Mutations in a nanobody designed against 6-carboxy-5,6,7,8-tetrahydropterin synthase

The target was 6-carboxy-5,6,7,8-tetrahydropterin synthase from Jeotgalicoccus.

Target sequence: MNINDVKPPAEFKYFEEQVTIHKHFSFICDNRIFFSNTAFKDLKNHHYSFSIEISSPVNALGLATDFHLIDKIYDEEIGIKLDNCLLNETLPEMNTTAENISYWLFEELSARLPENDVLLKVTLYENPRQGVTITKQMTLHKFT

Starting nanobody, numbered sequentially along the chain: EVQLVESGGGLVQAGGSLRLSCVASGISISNDLLAWYRQPPGNERDWVATIESSGTKYADSVKGRFTVSRDNAKNTLYLQMNSLEPEDTATYYCWDMNHEIWGQGTLVTVSS

Modelled complex:
């Protein structure tokens, strides 16, 4: 059988629960990070990468949220504030540490995902040896 | 066994070219965020280039000289390095973010 001979199944349904989908992104930026009112470190043309985990329902066709939709959300609404930017300029007034950038990513992505999707986790790597993880559970604890 | 193995390093004169390969086994790299890093002697590991679904990115020091690419059929990441300079001397590593693994590195030495 050739792949071109494959036809639609009689039934599409097989699994009707949640899946965790994963996406990975990177951006290049300039960033000044403060250690005190007078001590700072400058990162120039610095490469960050991050991953996300999303709980997404599988529909009747066996499909979770389209990965291209997630790419579009990032490219059009989030990455425009990160990639080829000075983070101190484009992000909220804060110390632009990996910790604060990770939380900002969590909040911005959570606000923009489809209604039935739940952002579970963001992990931001300042470099491949060092990173920060924010989980949904961690954000819930700030009010309990 | 999951691993990345770099090859193609060696000694080259300034102005020359090399092509590095990073072959993956035990995993597929076809949709992964992949990067090249380099560690000059006695220095920290520096970012060189990234390839992902949205395209490629390069450090300022290598733009226009280096090209990152992948061949999904061969499960291989490449780094084409042209117009090499002595400052490009380093051990070059590939990184797969999705699987969180490094290769073991391949040494590039650029002589003046």
């Amino acid at each position: 059988m050739n792949i071109n001979d494959v036809k639609p199944p009689a039934e599409f349904k097989y699994f009707e629960e949640q899946v965790t989908i994963h996406k990975h992104f990177s951006f290049i930026c300039d960033n000044r990070i403060f250690f005190s009112n007078t001590a700072f470190k400058d990162l120039k043309n610095h490469h960050y990468s991050f991953s996300i985990e999303i709980s997404s329902p599988v529909n009747a066709l066996g499909l979770a949220t389209d990965f291209h939709l997630i790419d579009k959300i990032y490219d059009e609404e989030i990455g425009i504030k990160l990639d080829n930017c000075l983070l101190n300029e484009t992000l909220p007034e804060m110390n632009t540490t990996a910790e604060n950038i990770s939380y900002w990513l969590f909040e911005e992505l959570s606000a923009r995902l489809p209604e039935n999707d739940v952002l579970l986790k963001v992990t931001l790597y300042e470099n491949p040896r060092q990173g920060v993880t924010i989980t949904k559970q961690m954000t819930l604890h700030k009010f309990t | 066994e999951v691993q990345l193995v770099e090859s193609g390093g060696g000694l080259v004169q300034a102005g020359g070219s090399l092509r590095l390969s990073c072959v993956a086994s035990g995993i597929s790299i076809s949709n992964d965020l992949l990067a090249w890093y380099r560690q000059p002697p006695g220095n920290e590991r520096d970012w060189v280039a990234t390839i992902e679904s949205s395209g490629t990115k390069y450090a300022d020091s290598v733009k226009g000289r280096f090209t990152v690419s992948r061949d999904n059929a061969k499960n291989t990441l490449y780094l084409q390095m042209n117009s090499l300079e002595p400052e490009d001397t380093a051990t070059y590593y590939c990184w797969d973010m999705n699987h969180e693994i490094w290769g073991q590195g391949t040494l590039v030495t650029v002589s003046s």

All structures and changes in binding described here were predicted by computation, and none was measured.

Design 1 changed the binder from L to S at position 33, in CDR1, and was expected to reduce affinity sharply relative to the starting design. L33 had packed against H24 and F25 on a target strand, whereas the variant could not be placed with confidence. A small polar side chain probably left these rings without a nonpolar partner.

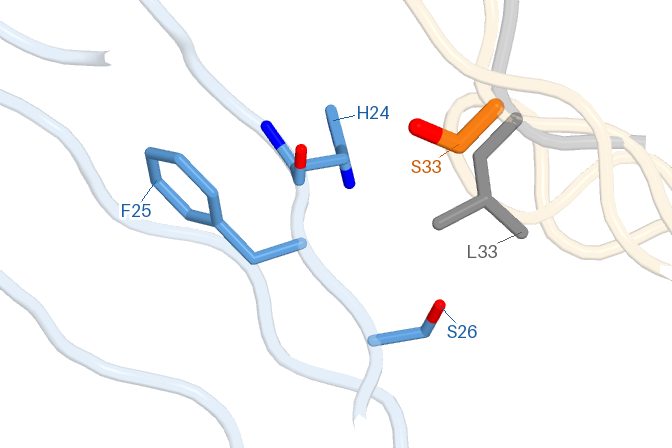
L to S at position 33 beside target H24, F25 and S26, with the old side chain gray, the new one orange and target residues blue. Only one of the repeated predictions is pictured each time, with dashes for its possible hydrogen bonds; the description keeps to bonds found in a majority of the models.

Design 2 combined L to I at position 33 with two CDR2 mutations, T to S at position 50 and K to T at position 57. It came out far behind in the prediction. Binder T50 had packed on and hydrogen-bonded to target H47, and binder K57 had rested on target I28. No reliable pose emerged. Trimming both side chains may have loosened the fit, but the three effects could not be separated.

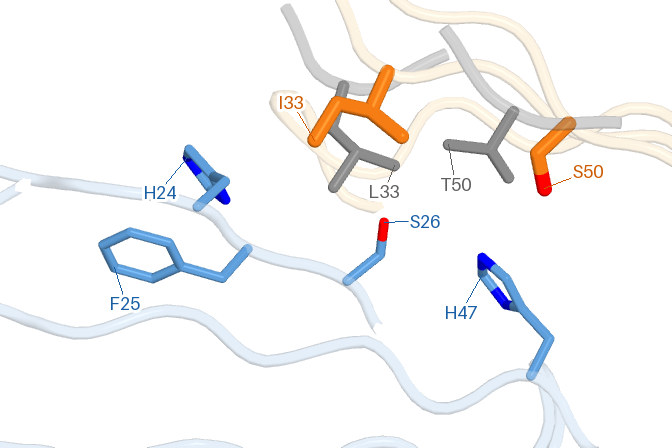
L to I at position 33 and T to S at position 50, with target H24, F25, S26 and H47.

Design 3 introduced K to Y at position 57, A to L at position 59 and M to Q at position 97, and was expected to reduce affinity greatly. In CDR3, binder M97 had lain across target H24, S49, F50, S51 and Y125, while binder A59 only grazed target N45. The new binding mode was uncertain. A polar amide may have suited the methionine's site poorly, although the two bulkier replacements could also have contributed.

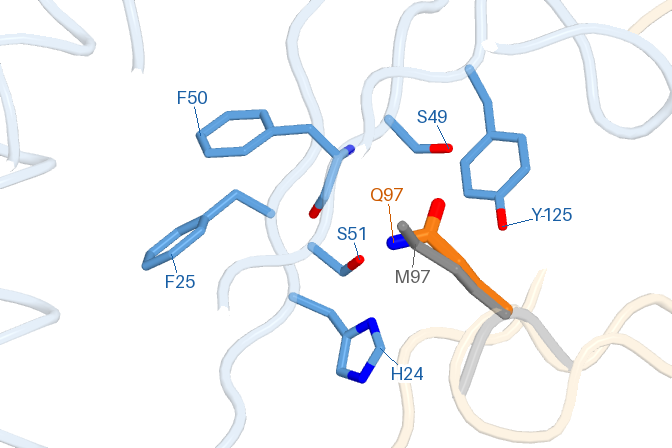
M to Q at position 97, overlaid on the earlier pose, with target H24, F25, S49, F50, S51 and Y125.

With K to P at position 57 alone, design 4 fell far behind in the prediction. The lysine had packed on target I28, and the proline variant had no dependable pose. Proline lacks both lysine's reach and a backbone NH, so it may have removed the contact or distorted the binder locally.

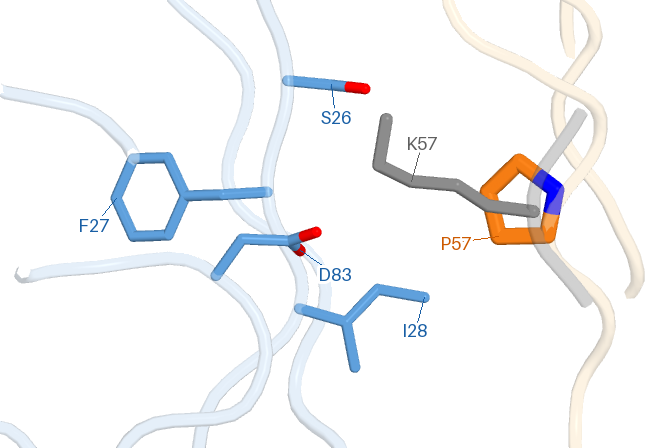
K to P at position 57, with target S26, F27, I28 and D83.

Design 5 carried three CDR2 mutations: T to H at position 50, S to A at position 53 and Y to L at position 58. It was expected to reduce affinity substantially. Binder S53 and Y58 had made only glancing contacts, so crowding of target H47 by the new histidine was a plausible cause. With three mutations and no trustworthy pose, this remained an inference.

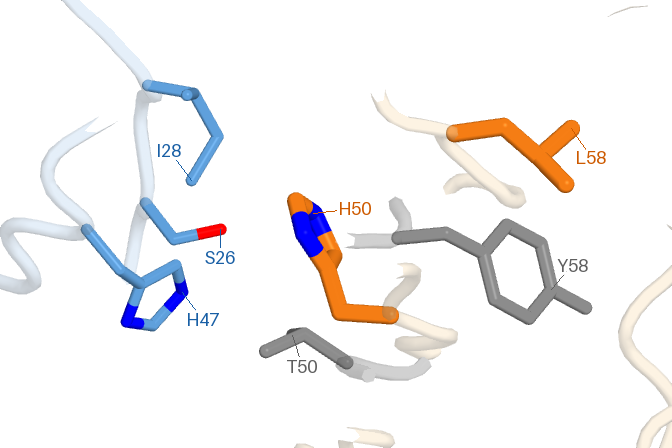
T to H at position 50 and Y to L at position 58, with target S26, I28 and H47.

Design 6, with L to I at position 33, M to I at position 97 and E to G at position 100, came out behind in the prediction. Binder I33 still packed on target H24 and F25, but I97 retained only target S49 from the methionine's broad footprint. Glycine gave up the hydrogen bond from binder E100 to target Y125. New polar contacts from binder Y37, K57 and Y58 to target H47, D83 and N45, respectively, apparently did not compensate.

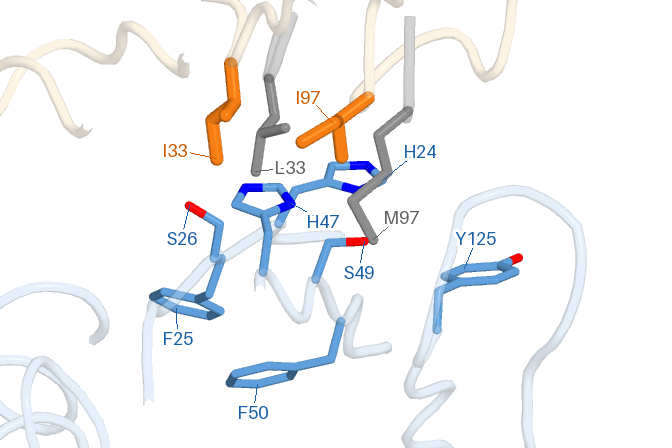
M to I at position 97 and L to I at position 33, with target H24, F25, S26, H47, S49, F50 and Y125.

Design 7 joined L to Q at position 33, E to S at position 52 and Y to L at position 58, and was expected to reduce affinity markedly. Binder E52, in CDR2, had hydrogen-bonded to target S26. The variant's placement was unresolved, but serine may have been too short for that bond, and glutamine too polar beside target F25.

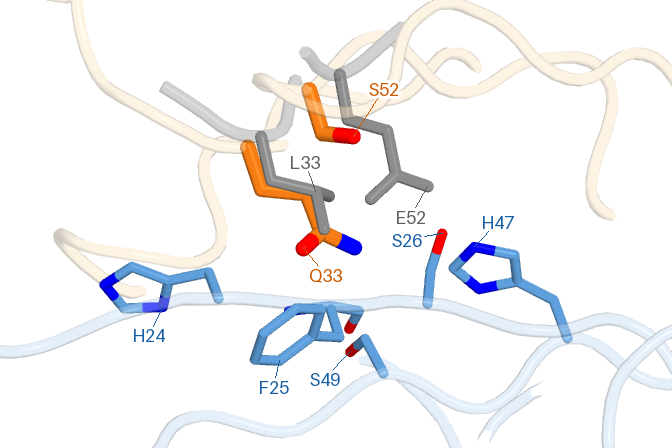
L to Q at position 33 and E to S at position 52, with target H24, F25, S26, H47 and S49.

M to T at position 97 was the sole mutation in design 8, which finished far behind in the prediction. No convincing complex was obtained. Short, branched threonine probably could not span the target surface from H24 to Y125 as flexible methionine had, consistent with the smaller footprint of isoleucine in design 6.

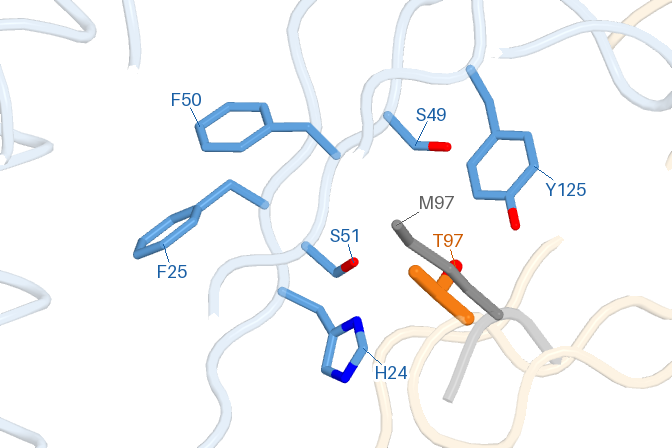
M to T at position 97, with target H24, F25, S49, F50, S51 and Y125.

Design 9 comprised E to D at position 52, S to I at position 53 and N to S at position 98, and was expected to reduce affinity. Its pose was uncertain. Aspartate kept the charge but may have fallen short of target S26, while serine may have lost the packing of binder N98 on target H24. Isoleucine also put a nonpolar group near target K23 and D71.

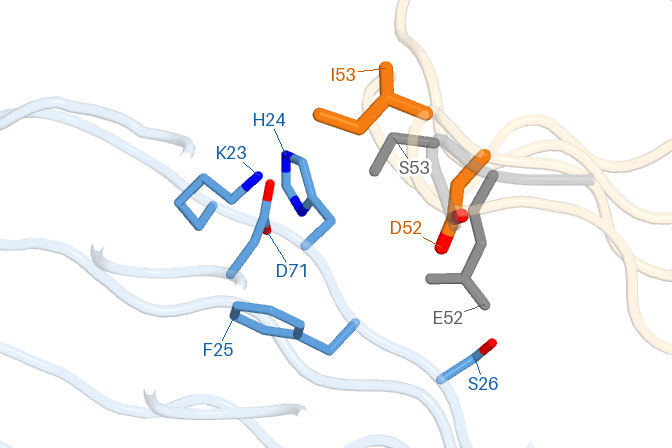
E to D at position 52 and S to I at position 53, with target K23, H24, F25, S26 and D71.

Design 10 changed S to R at position 54, in CDR2, and was expected to enhance affinity. The serine had made no lasting contact. Arginine packed on target F25 and Y74 and formed a salt bridge with D75 on a target helix, so its length and charge appeared to suit this aromatic, acidic patch. Binder E52 also gained a hydrogen bond to the backbone of target S26, and binder K57 a salt bridge with target D83. This design replaced the starting nanobody as the running best.

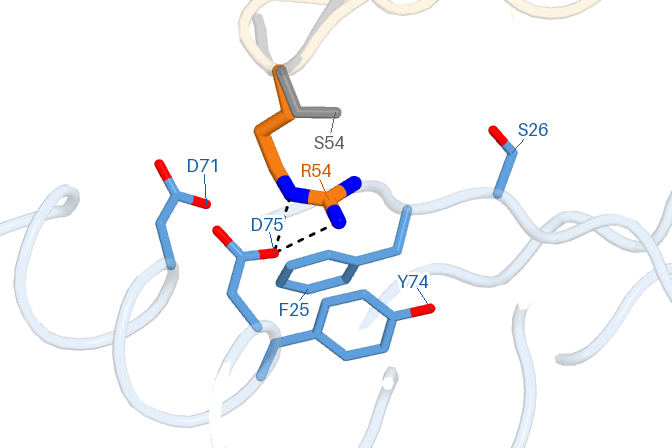
S to R at position 54, with target F25, S26, D71, Y74 and D75.

Design 11 made the mutations R to S at position 54, H to N at position 99 and E to G at position 100. It came out behind the running best in the prediction. The contacts gained with arginine disappeared, as did the bond from binder E100 to target Y125, and position 99 had no steady contact in either form. Binder R45 no longer lay close to the like-charged target R129, but any relief was evidently insufficient.

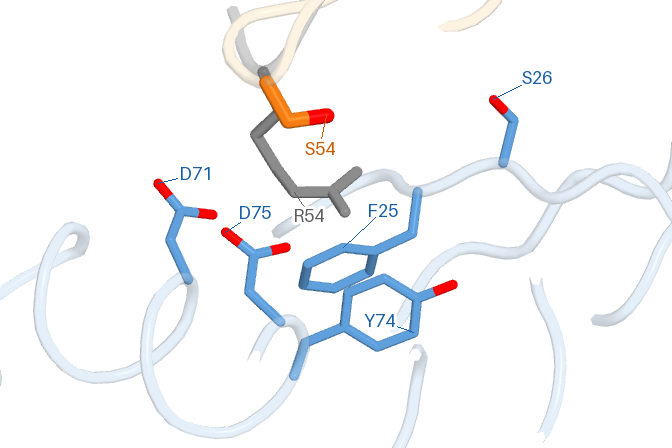
R to S at position 54, with target F25, S26, D71, Y74 and D75.

For design 12, R to K at position 54, M to K at position 97 and N to Y at position 98 were together expected to reduce affinity severely. The complex could not be modelled reliably. Position 54 stayed positive, but a charge in the methionine's packing site or a large ring beside target H24 may have been disruptive.

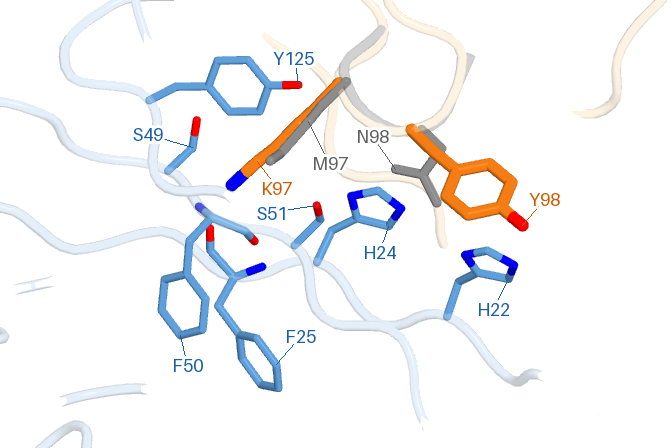
M to K at position 97 and N to Y at position 98, overlaid on the earlier pose, with target H22, H24, F25, S49, F50, S51 and Y125.

Design 13 had only E to R at position 52 and came out far behind in the prediction. The glutamate had bonded to both the side chain and backbone of target S26. Arginine, which yielded no credible pose, is a larger hydrogen-bond donor and probably could not replace this acceptor.

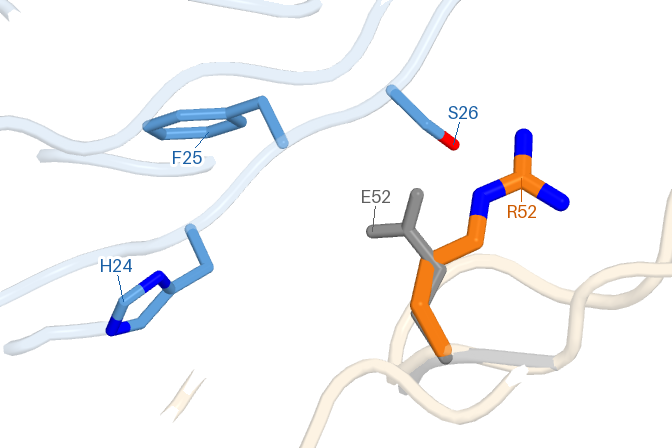
E to R at position 52, overlaid on the earlier pose, with target H24, F25 and S26.

Design 14 brought together R to Y at position 54, K to R at position 57 and N to S at position 98, and was expected to reduce affinity by a wide margin. Its orientation on the target was unclear. Neutral tyrosine could not preserve the salt bridge with target D75, though altered contacts at target I28, D83 and H24 may also have mattered.

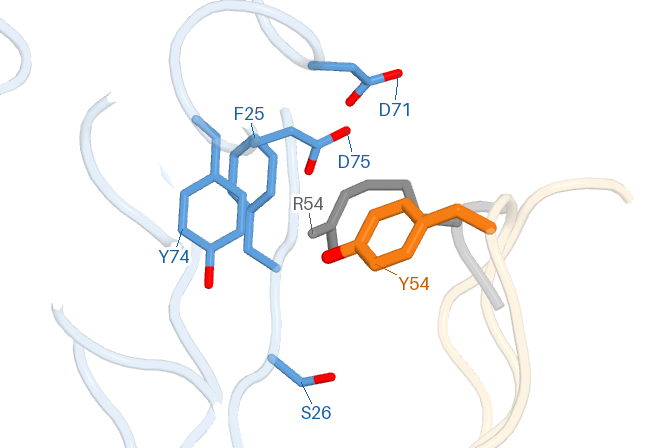
R to Y at position 54, with target F25, S26, D71, Y74 and D75.

The prediction put design 15, T to L at position 50, far behind the running best. No pose was well supported. Leucine lacks the hydroxyl that had bonded to target H47 and adds bulk. Together with the serine and histidine variants, this suggested a site sensitive to both size and hydrogen bonding.

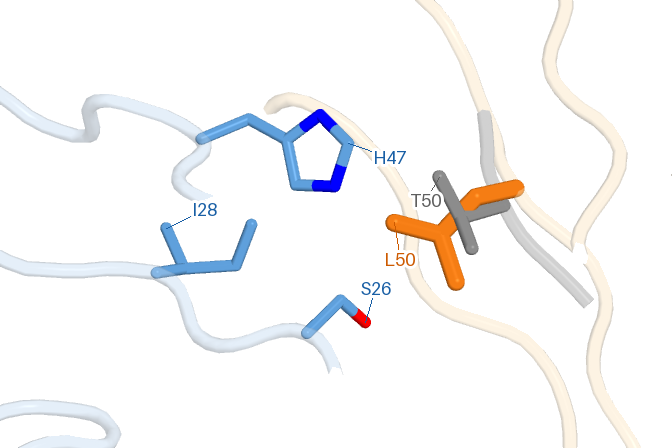
T to L at position 50, with target S26, I28 and H47.

Design 16 contained L to I at position 33, E to R at position 52 and Y to K at position 58, and was expected to reduce affinity steeply. It too lacked a reliable pose. Replacing the partner of target S26 with arginine had produced a similar outcome alone in design 13, so little could be learned about the other mutations.

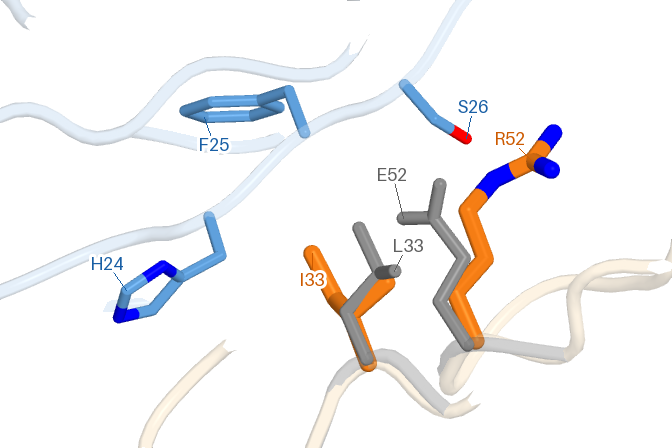
L to I at position 33 and E to R at position 52, overlaid on the earlier pose, with target H24, F25 and S26.

Design 17 introduced S to D at position 28, S to K at position 53 and E to K at position 100, and came out far ahead in the prediction. Where serine had made no steady contact, binder K53 packed on target D71 and formed a salt bridge with it, and binder R54 now paired with D71 as well. The backbone of binder Y58 gained a hydrogen bond to target N45. Binder K100 only brushed target Y125, binder E52 lost its bond to the target backbone, and position 28 in CDR1 remained without a stable contact. Charge matching with the acidic helix was a likely explanation, although no mutation was tested alone. All three were carried forward in the new running best.

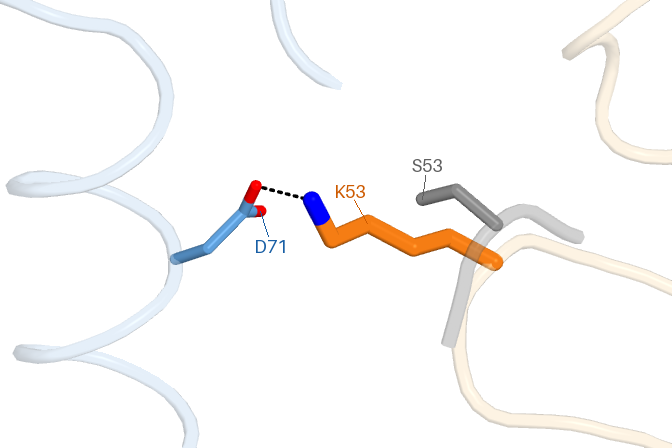
S to K at position 53, with target D71.

Design 18, with E to L at position 52, was expected to reduce affinity heavily. Leucine cannot make the glutamate's remaining hydrogen bond to target S26, and the variant could not be confidently positioned. Like the other replacements here, it pointed to a need for a hydrogen-bond acceptor of suitable length.

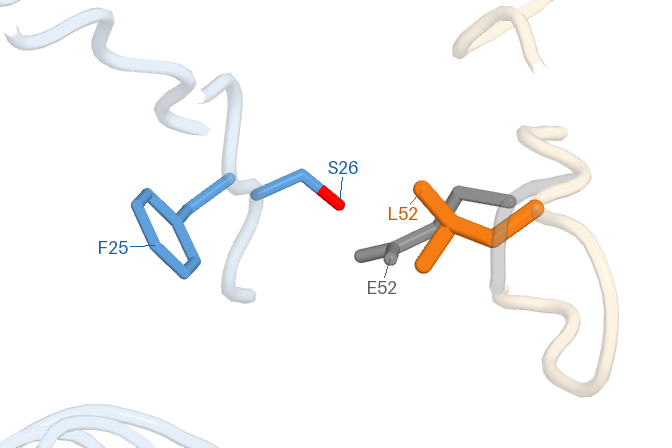
E to L at position 52, overlaid on the earlier pose, with target F25 and S26.

Design 17 was the best overall, carrying D28, K53, R54 and K100. It came out far ahead of the starting nanobody in the prediction, and its modelled interface was of moderate confidence.

Final sequence: EVQLVESGGGLVQAGGSLRLSCVASGIDISNDLLAWYRQPPGNERDWVATIEKRGTKYADSVKGRFTVSRDNAKNTLYLQMNSLEPEDTATYYCWDMNHKIWGQGTLVTVSS

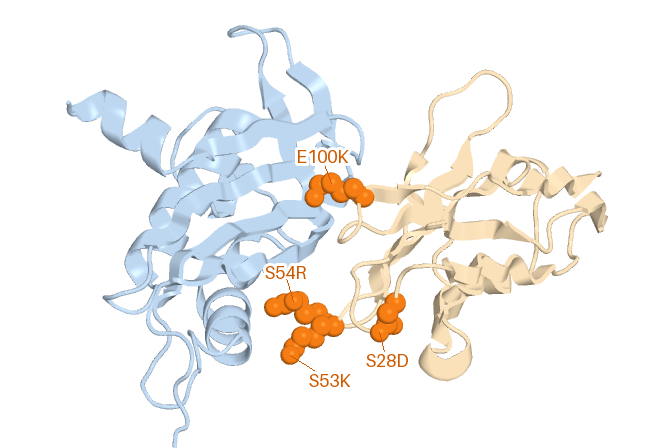
The whole final complex, with the target pale blue, the binder pale orange and side chains that differ from the start as orange spheres.

The predictions favored a binder that kept a close fit to the target's strands while presenting positive charge to its acidic helix. On the strands, this meant nonpolar L33 against target H24 and F25, long and flexible M97 across target S49 to S51 and Y125, small hydroxyl-bearing T50 at target H47, the acceptor E52 at target S26, and K57 along target F27 and I28. At the helix, they favored R54 against target Y74, D71 and D75, with more tentative support for K53 at target D71. Binder Y37, W95 and W102 on target P128, W47 on target I28 and H47, and D60 at target N45 completed the main contacts but were never varied. The predictions argued against small polar residues at positions 33 and 97, extra bulk at 50, positive or nonpolar residues at 52, proline at 57, and loss of the positive charge at 54.